A binder at this site on a single-stranded DNA-binding protein from the Terrabacteria group faces a mixed chemical problem. It must cover a small proline-containing turn and an exposed tryptophan while accommodating arginines, a lysine and glutamates, so a charge that suits one neighbor can repel the next. No measured binding data enter here; every structure and outcome was predicted.

Target sequence: MSVNRVVLVGRLTRDPEMRYTPSGVPVTQFGLAVNRFTRNEQGDYDVDFFNIVVWRKTAEFVSQYAKKGRLIAVDGRLQTRSWIDQTSGQKRSVVEIVGENVQLLDRRPDEADVQGAEPAEVPVSVVSTEAMADLPPTHEDVDPYEEDPFAEE

Starting nanobody: QVQLVESGGGLVQAGGSLRLSCAASGRTEEIKTQGWFRQAQGKEREFVATIFLEDGETYYTNSVKGRFTISRDDATNTVYLQMNSLKPEDTAIYYCAASVPDDDDMPDYDDTTIYWGQGTQVTVSS

Predicted complex (target, then binder):
């Protein structure tokens, strides 16, 4: 038996939505943002984005309890998926991360006891679990913040 | 290679019950899920309920949770949908479906062969 295990800790890039395949199988796909330790030209830390696929009960769990910006741990495996591109005739492949277990690592505001104001003063989606103030998130592909403003704003 | 035959549809008043049956025949050993979909007039076919044959886990679309129950008889490869507390909105053609994933180790979103029955009409009058 071979070894194929992936463990990632990161934050969801959007609210996941569960859907059913044409055969009625629950599936949820979501993006996971994982910070690197290196900075880009703007002084932000680089960010890797991974696409995670979860099935059945894990898909229900994620769709119900994980929201954009939540810090989670994903334990699963890598899987290649290949096909022939109908336009080019070339074989294409992608590597997928199939999540087998998902753990919520931070407390949602509505899960905490009465905390008064915000549970955290800094935006959770900007601050990684390792670093604060000095280490803004970064990305490897030019613009992880094209959807979001720069960390300075 | 898998044939599905539905039965049990009909006309029922709101609040009533119906039980649909779907018998599978042919190469049934490869089936991983059996389930029900429905299509109301003018709408796309939508998922209703499914059961996984390996472990018996069931899943339901939200609008039928608590009212519909899917079950299966392994000996006859027959799936049932018990529909209780029926509403006029449940009126549709109900299709039985069986799926055979191409990858036995891991279901894939795009790699499933689906066999369909011909459908049975369920009409719920108000």
């Amino acid at each position: 038996m071979s070894v194929n295990r992936v463990v990632l800790v990161g934050r969801l890039t959007r609210d996941p939505e569960m859907r059913y395949t044409p055969s009625g199988v629950p599936v949820t796909q979501f993006g996971l943002a994982v910070n690197r330790f290196t900075r880009n030209e703007q002084g932000d830390y680089d960010v890797d984005f991974f696409n995670i696929v979860v099935w059945r009960k894990t898909a229900e769990f994620v769709s119900q309890y994980a929201k954009k910006g939540r810090l989670i741990a994903v334990d699963g495996r890598l899987q290649t998926r290949s096909w022939i591109d109908q336009t080019s005739g070339q074989k294409r492949s992608v590597v997928e991360i199939v999540g087998e277990n998902v753990q919520l690592l931070d407390r949602r505001p509505d899960e905490a006891d009465v905390q008064g104001a915000e549970p955290a003063e800094v935006p959770v989606s900007v601050v990684s679990t390792e670093a604060m103030a000095d280490l803004p998130p970064t990305h490897e592909d030019v613009d992880p913040y094209e959807e979001d403003p720069f960390a300075e704003e | 290679q898998v044939q599905l035959v539905e039965s049990g549809g009909g006309l029922v008043q709101a609040g009533g019950s119906l039980r649909l049956s779907c018998a599978a025949s042919g190469r049934t050993e490869e089936i991983k899920t059996q389930g029900w979909f429905r299509q109301a007039q003018g709408k796309e076919r939508e998922f209703v309920a499914t059961i996984f044959l390996e472990d018996g886990e069931t899943y339901y679309t939200n609008s039928v949770k608590g009212r519909f129950t899917i079950s299966r008889d392994d000996a006859t490869n027959t799936v049932y949908l018990q529909m209780n507390s029926l509403k006029p909105e449940d009126t549709a053609i109900y299709y039985c479906a069986a799926s055979v994933p191409d990858d036995d180790d891991m279901p894939d979103y795009d790699d499933t062969t689906i066999y369909w029955g011909q459908g049975t009409q369920v009409t719920v009058s108000s």

Numbering is sequential along each chain, rather than by an antibody scheme. Initially, the binder's Phe37, Phe47, Thr50 and Ile114 surrounded the target's Tyr20–Gly24 segment. CDR2 met target Arg56 and Lys57, and CDR3 reached target Trp55 and Gln79. Each design was made from the baseline, meaning the best design up to that point.

## Design 1: position 110

Changing aspartate 110 to arginine in CDR3 made predicted binding much stronger. The aspartate had only grazed target Arg81. The arginine lay against target Trp55 and formed a salt bridge with Glu96, which probably outweighed having Arg81's positive charge nearby. Target Lys57 also traded its contact with binder Tyr59 for a salt bridge with binder Glu57. This became the baseline.

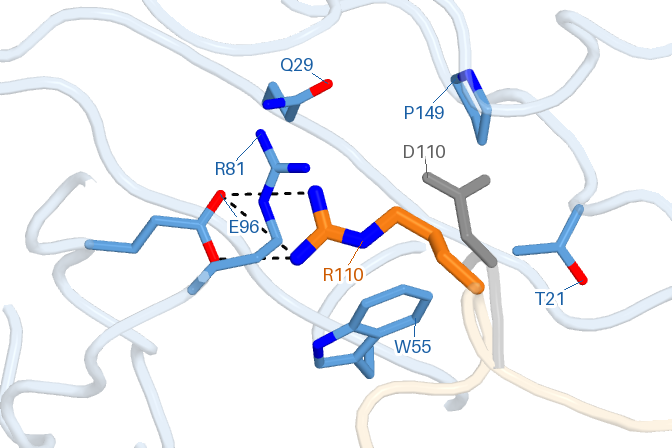
Aspartate 110 (gray) to arginine (orange), with target residues including Trp55, Arg81 and Glu96 in blue. Dashes in these pictures mark polar contacts in a single prediction; the description keeps to bonds found in a majority of the models.

## Design 2: position 106

With methionine 106 to histidine in CDR3, predicted binding came out about equal to the baseline. Methionine had rested on target Arg77, whereas histidine just brushed Gln79, and target Lys57 switched back to binder Tyr59. Neither shift seemed to matter much, and methionine stayed.

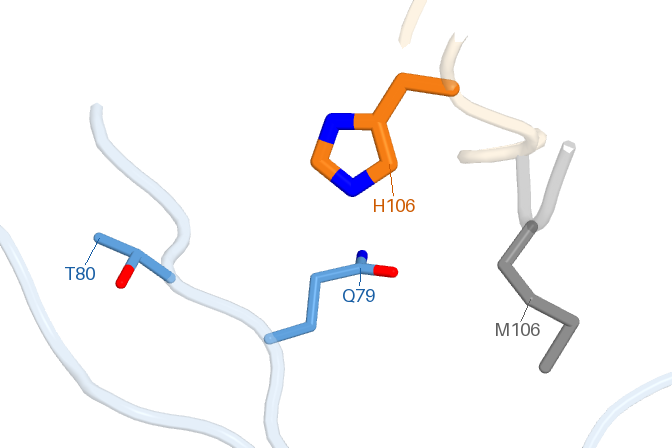
Methionine 106 to histidine near target Gln79 and Thr80, with the old binder overlaid on the new pose.

## Design 3: position 108

In the aspartate 108 to serine variant, the modelled interaction was weakened. This CDR3 edit removed a negative charge near target Glu96, which might have been expected to help. Serine made only marginal contact with target Gln79, and binder Thr50 came off target Gly24, but the contacts offered no clear explanation. Aspartate was kept.

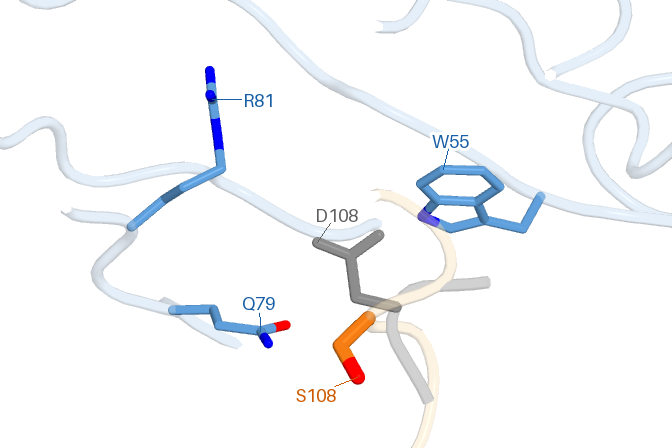
Aspartate 108 to serine, with target Trp55, Gln79 and Arg81.

## Design 4: positions 50, 59 and 110

In the variant combining threonine 50 to leucine, tyrosine 59 to aspartate and arginine 110 to threonine, predicted binding was far weaker than in the baseline. No reliable pose emerged. Thr50 had sat against target Gly24, and Tyr59 across target Pro26, Arg56 and Glu60. Disturbing either, or losing Arg110's salt bridge, could have been responsible.

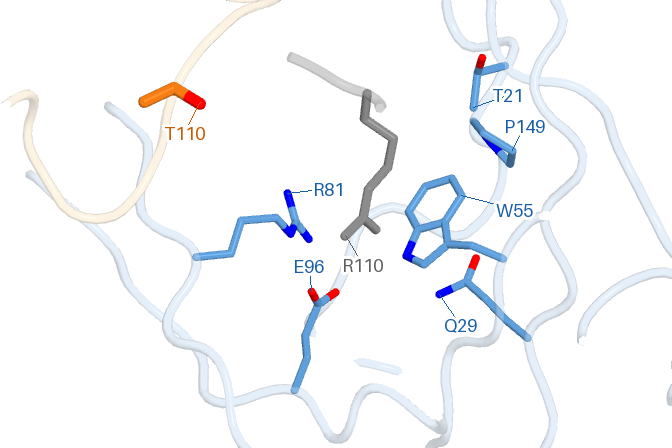
Arginine 110 to threonine, overlaid on the earlier pose near target Trp55, Arg81 and Glu96.

## Design 5: positions 52, 106 and 110

Together, phenylalanine 52 to tyrosine, methionine 106 to phenylalanine and arginine 110 to glutamate made predicted binding much weaker. The placement was too uncertain to read new contacts. Putting an acid where arginine had paired with target Glu96 was a plausible cause, though not an isolated one.

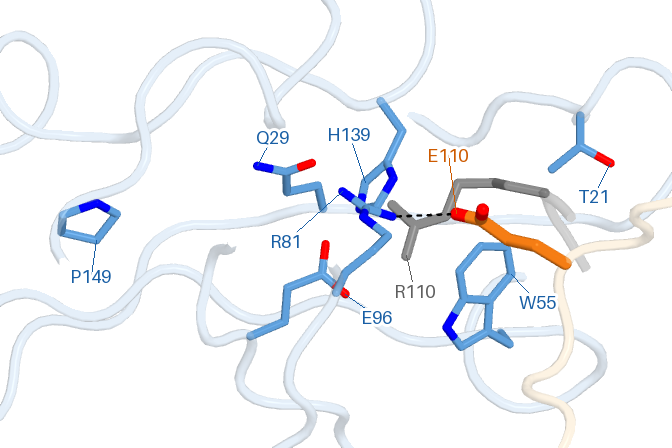
Arginine 110 to glutamate, with target Trp55, Arg81 and Glu96.

## Design 6: position 55

With aspartate 55 to glutamate in CDR2, predicted binding came out stronger than for the baseline. Both acids paired with target Arg56, but the extra methylene may have let the surroundings settle better. Binder Tyr109 gained a hydrogen bond to that arginine, and binder Asp108 a salt bridge with target Arg81. Target Lys57 again exchanged binder Glu57 for Tyr59. The edit was carried forward.

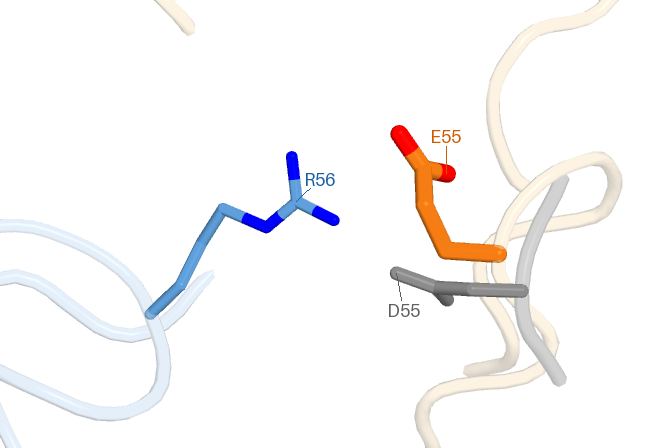
Aspartate 55 to glutamate beside target Arg56.

## Design 7: position 106

In the methionine 106 to histidine variant of this new baseline, the predicted interaction was preserved. Here methionine lay on target Gln79 and histidine on Arg77, suggesting a position with no fixed partner. The edit was not retained.

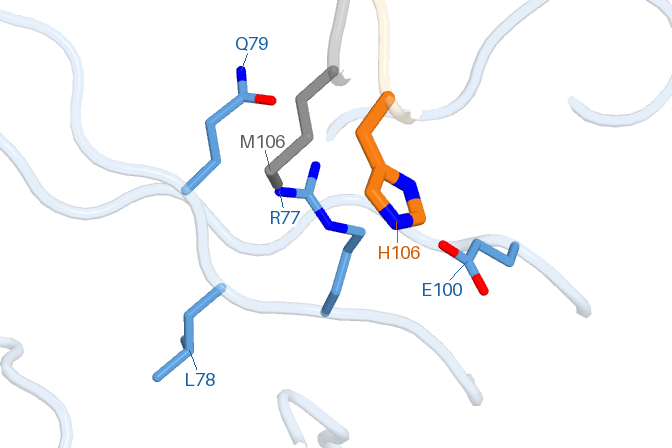
Methionine 106 to histidine, with target Arg77, Leu78 and Gln79.

## Design 8: positions 59, 106 and 109

In the variant with tyrosine 59 to isoleucine, methionine 106 to glutamine and tyrosine 109 to histidine, computed binding was much weaker than in the baseline, without a dependable pose. Tyr59 had hydrogen-bonded to the backbone of target Lys57, and Tyr109 had covered target Val25, Trp55 and Arg56. Smaller side chains probably could not replace both, although the edits' shares were unresolved.

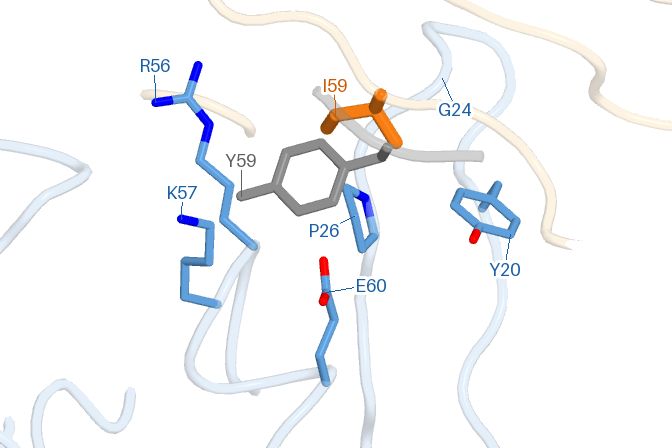
Tyrosine 59 to isoleucine, with target Pro26, Arg56, Lys57 and Glu60.

## Design 9: positions 33, 52 and 107

Threonine 33 to serine, phenylalanine 52 to tyrosine and proline 107 to serine together made predicted binding far weaker and left the pose uncertain. Thr33 and Pro107 had scarcely reached the target, whereas Phe52 pressed against target Val25 and Arg56. The added hydroxyl may have fitted poorly there, or losing proline may have loosened CDR3.

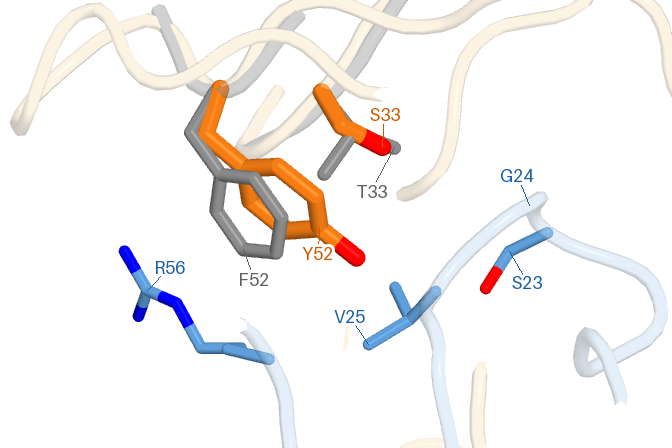
Phenylalanine 52 to tyrosine and threonine 33 to serine, overlaid on the earlier pose near target Ser23, Val25 and Arg56.

## Design 10: position 99

With serine 99 to alanine in CDR3, predicted binding came out level with the baseline. Both residues only skimmed target Ser23, so the hydroxyl apparently contributed little. Serine stayed.

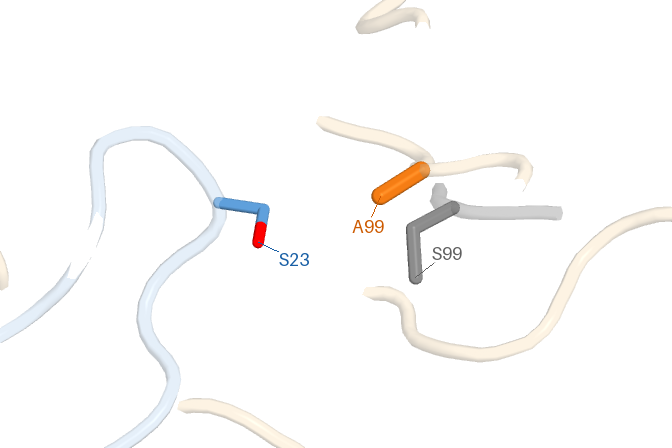
Serine 99 to alanine near target Ser23.

## Design 11: positions 52, 59 and 109

In the variant with phenylalanine 52 to tryptophan, tyrosine 59 to leucine and tyrosine 109 to leucine, the modelled interaction was greatly weakened. No trustworthy pose remained. All three original rings had contacted target Arg56, so the edits probably disrupted its surroundings, and leucine could supply neither tyrosine's hydrogen bond.

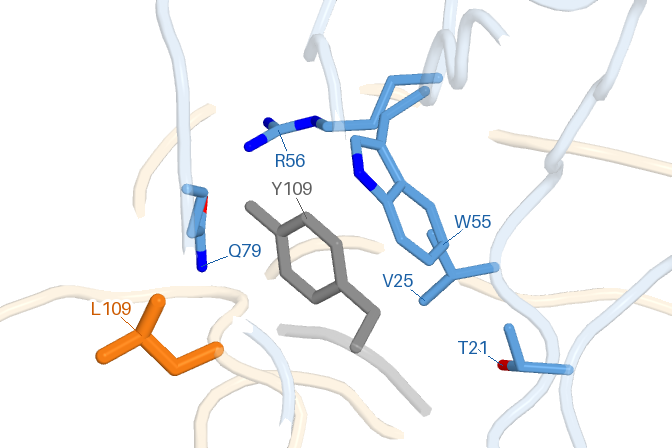
Tyrosine 109 to leucine, overlaid on the earlier pose near target Val25, Trp55 and Arg56.

## Design 12: positions 33, 106 and 110

In the variant with threonine 33 to tryptophan, methionine 106 to isoleucine and arginine 110 to glycine, predicted binding was far below the baseline, with no settled placement. Glycine removed the side chain spanning target Trp55, Arg81 and Glu96, but tryptophan might also have crowded target Ser23 and Val25.

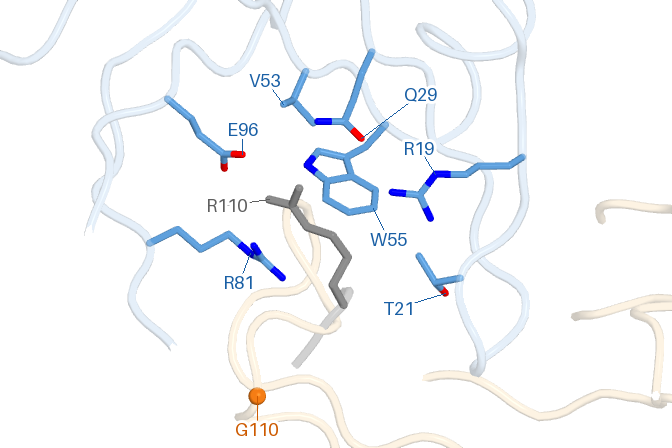
Arginine 110 to glycine, overlaid on the earlier pose near target Trp55, Arg81 and Glu96.

## Design 13: position 114

Isoleucine 114 to tryptophan in CDR3 made predicted binding much weaker, and the model could not place the binder convincingly. Isoleucine had fitted against target Pro22 and Ser23. An indole was probably too bulky for the space around that turn.

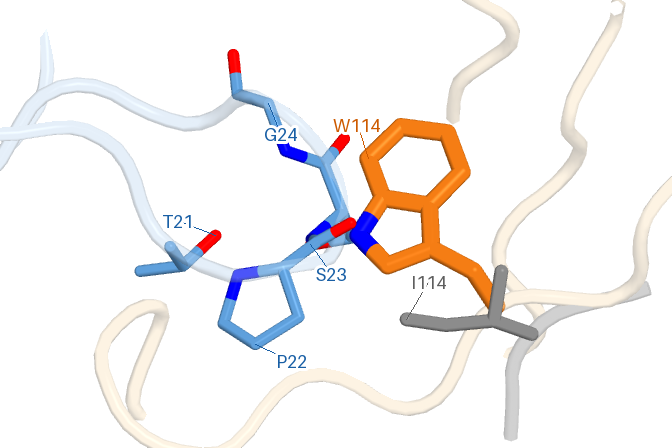
Isoleucine 114 to tryptophan, overlaid on the earlier pose near target Pro22 and Ser23.

## Design 14: position 33

With threonine 33 to arginine in CDR1, predicted binding came out weaker than for the baseline. Arginine hydrogen-bonded to target Ser23 and lay on Val25, both of which threonine had only grazed. However, binder Met106 lost target Gln79, and binder Asp108 and Arg110 lost their salt bridge and packing, respectively, with target Arg81. The local gain seemed to come at CDR3's expense.

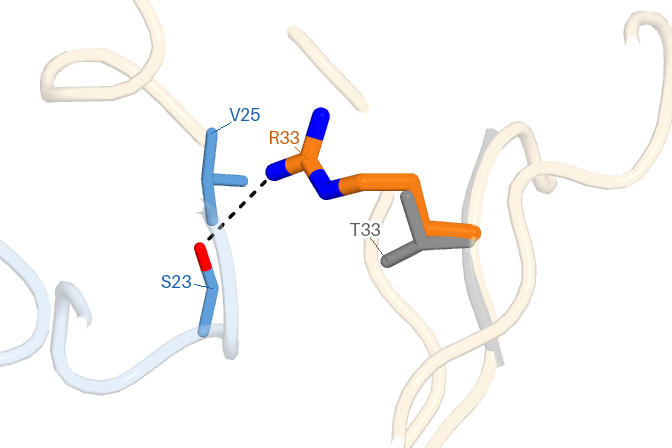
Threonine 33 to arginine near target Ser23 and Val25, with the old binder overlaid on the new pose.

## Design 15: positions 55, 106 and 110

In the variant with glutamate 55 to aspartate, methionine 106 to phenylalanine and arginine 110 to glutamate, the predicted interaction was sharply weakened. Binder Asp55 still paired with target Arg56, which Phe106 brushed after leaving Gln79. Binder Glu110 bridged to target Arg81, but arginine's contacts with Trp55 and Glu96 were gone, as were the binder's Asp108 salt bridge and Thr50 packing. Undoing two earlier gains probably explained much of the drop.

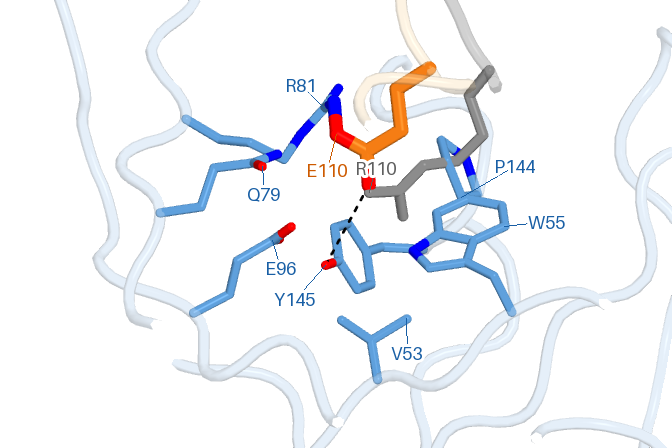
Arginine 110 to glutamate, with target Trp55, Arg81 and Glu96.

## Design 16: position 52

In the phenylalanine 52 to arginine variant, computed binding was far weaker than in the baseline, and no credible pose formed. The edit replaced a CDR2 ring lying on target Val25 and Arg56 with a positive charge, probably adding repulsion to lost hydrophobic packing.

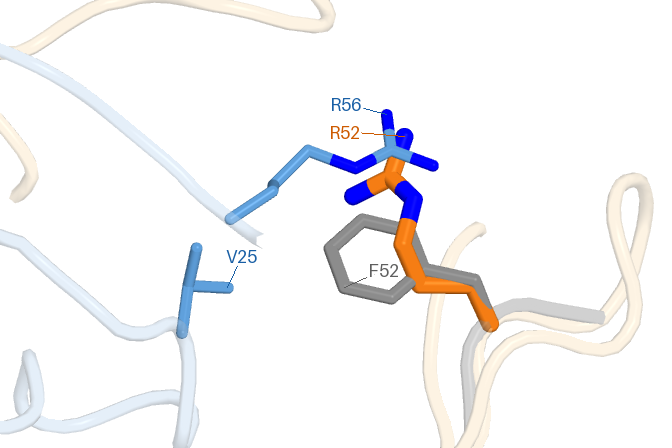
Phenylalanine 52 to arginine, overlaid on the earlier pose near target Val25 and Arg56.

## Design 17: positions 30, 53 and 57

Glutamate 30 to lysine, leucine 53 to valine and glutamate 57 to aspartate together made predicted binding stronger. Positions 30 and 53 had no persistent target contact before or after. Binder Asp57 kept the salt bridge with target Arg56 but no longer rested on Lys57. These contacts did not explain the gain or single out an edit, and all three entered the baseline.

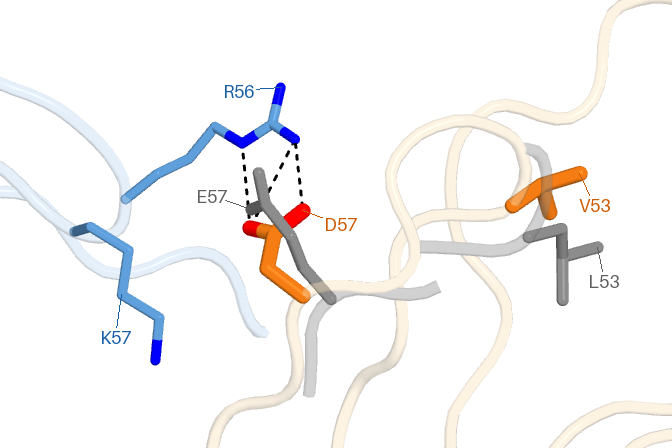
Glutamate 57 to aspartate and leucine 53 to valine, with target Arg56 and Lys57.

## Design 18: positions 34, 106 and 111

With glutamine 34 to methionine, methionine 106 to histidine and aspartate 111 to asparagine, predicted binding came out about equal to the baseline. Position 34 stayed clear of the target, and histidine kept target Arg77 but not Gln79. Target Arg81 lost its salt bridges with binder Asp108 and Asp111 and its packing with Arg110, while binder Thr50 gained a hydrogen bond to target Ser23's backbone. The Arg81 contacts were apparently dispensable or compensated. The baseline stood.

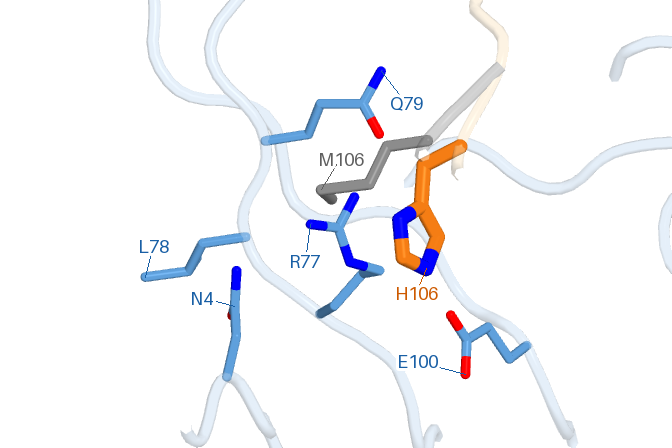
Methionine 106 to histidine, with target Arg77, Leu78 and Gln79.

## The resulting design

Design 17 was the best overall, carrying Lys30, Val53, Glu55, Asp57 and Arg110. Its predicted binding was much stronger than the starting nanobody's, with moderate confidence in the modelled interface.

Final sequence: QVQLVESGGGLVQAGGSLRLSCAASGRTEKIKTQGWFRQAQGKEREFVATIFVEEGDTYYTNSVKGRFTISRDDATNTVYLQMNSLKPEDTAIYYCAASVPDDDDMPDYRDTTIYWGQGTQVTVSS

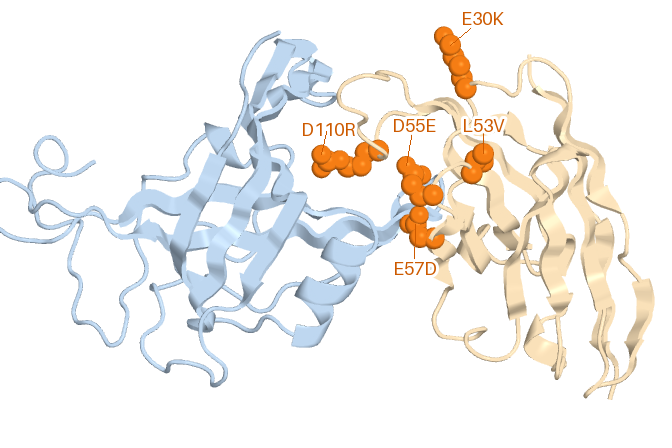
The final complex, with the target pale blue, the binder pale orange and the changed side chains as orange spheres.

The predictions favored arginine at binder position 110, against target Trp55 and Glu96. Around target Arg56, they favored acids at binder positions 55 and 57, with glutamate preferred at 55, and a phenylalanine at 52. Binder Tyr59 and Tyr109 supplied both packing and hydrogen bonds, though they were only ever replaced alongside other edits. The target's Tyr20–Gly24 segment was held by the binder's Phe37, Phe47, Thr50, Ile114 and the backbone of Tyr60.

Binder position 99 tolerated alanine and 106 tolerated histidine. The predictions argued against arginine at 33 or 52, tryptophan at 114, and serine in place of Asp108, despite that aspartate's like-charged neighbor on the target.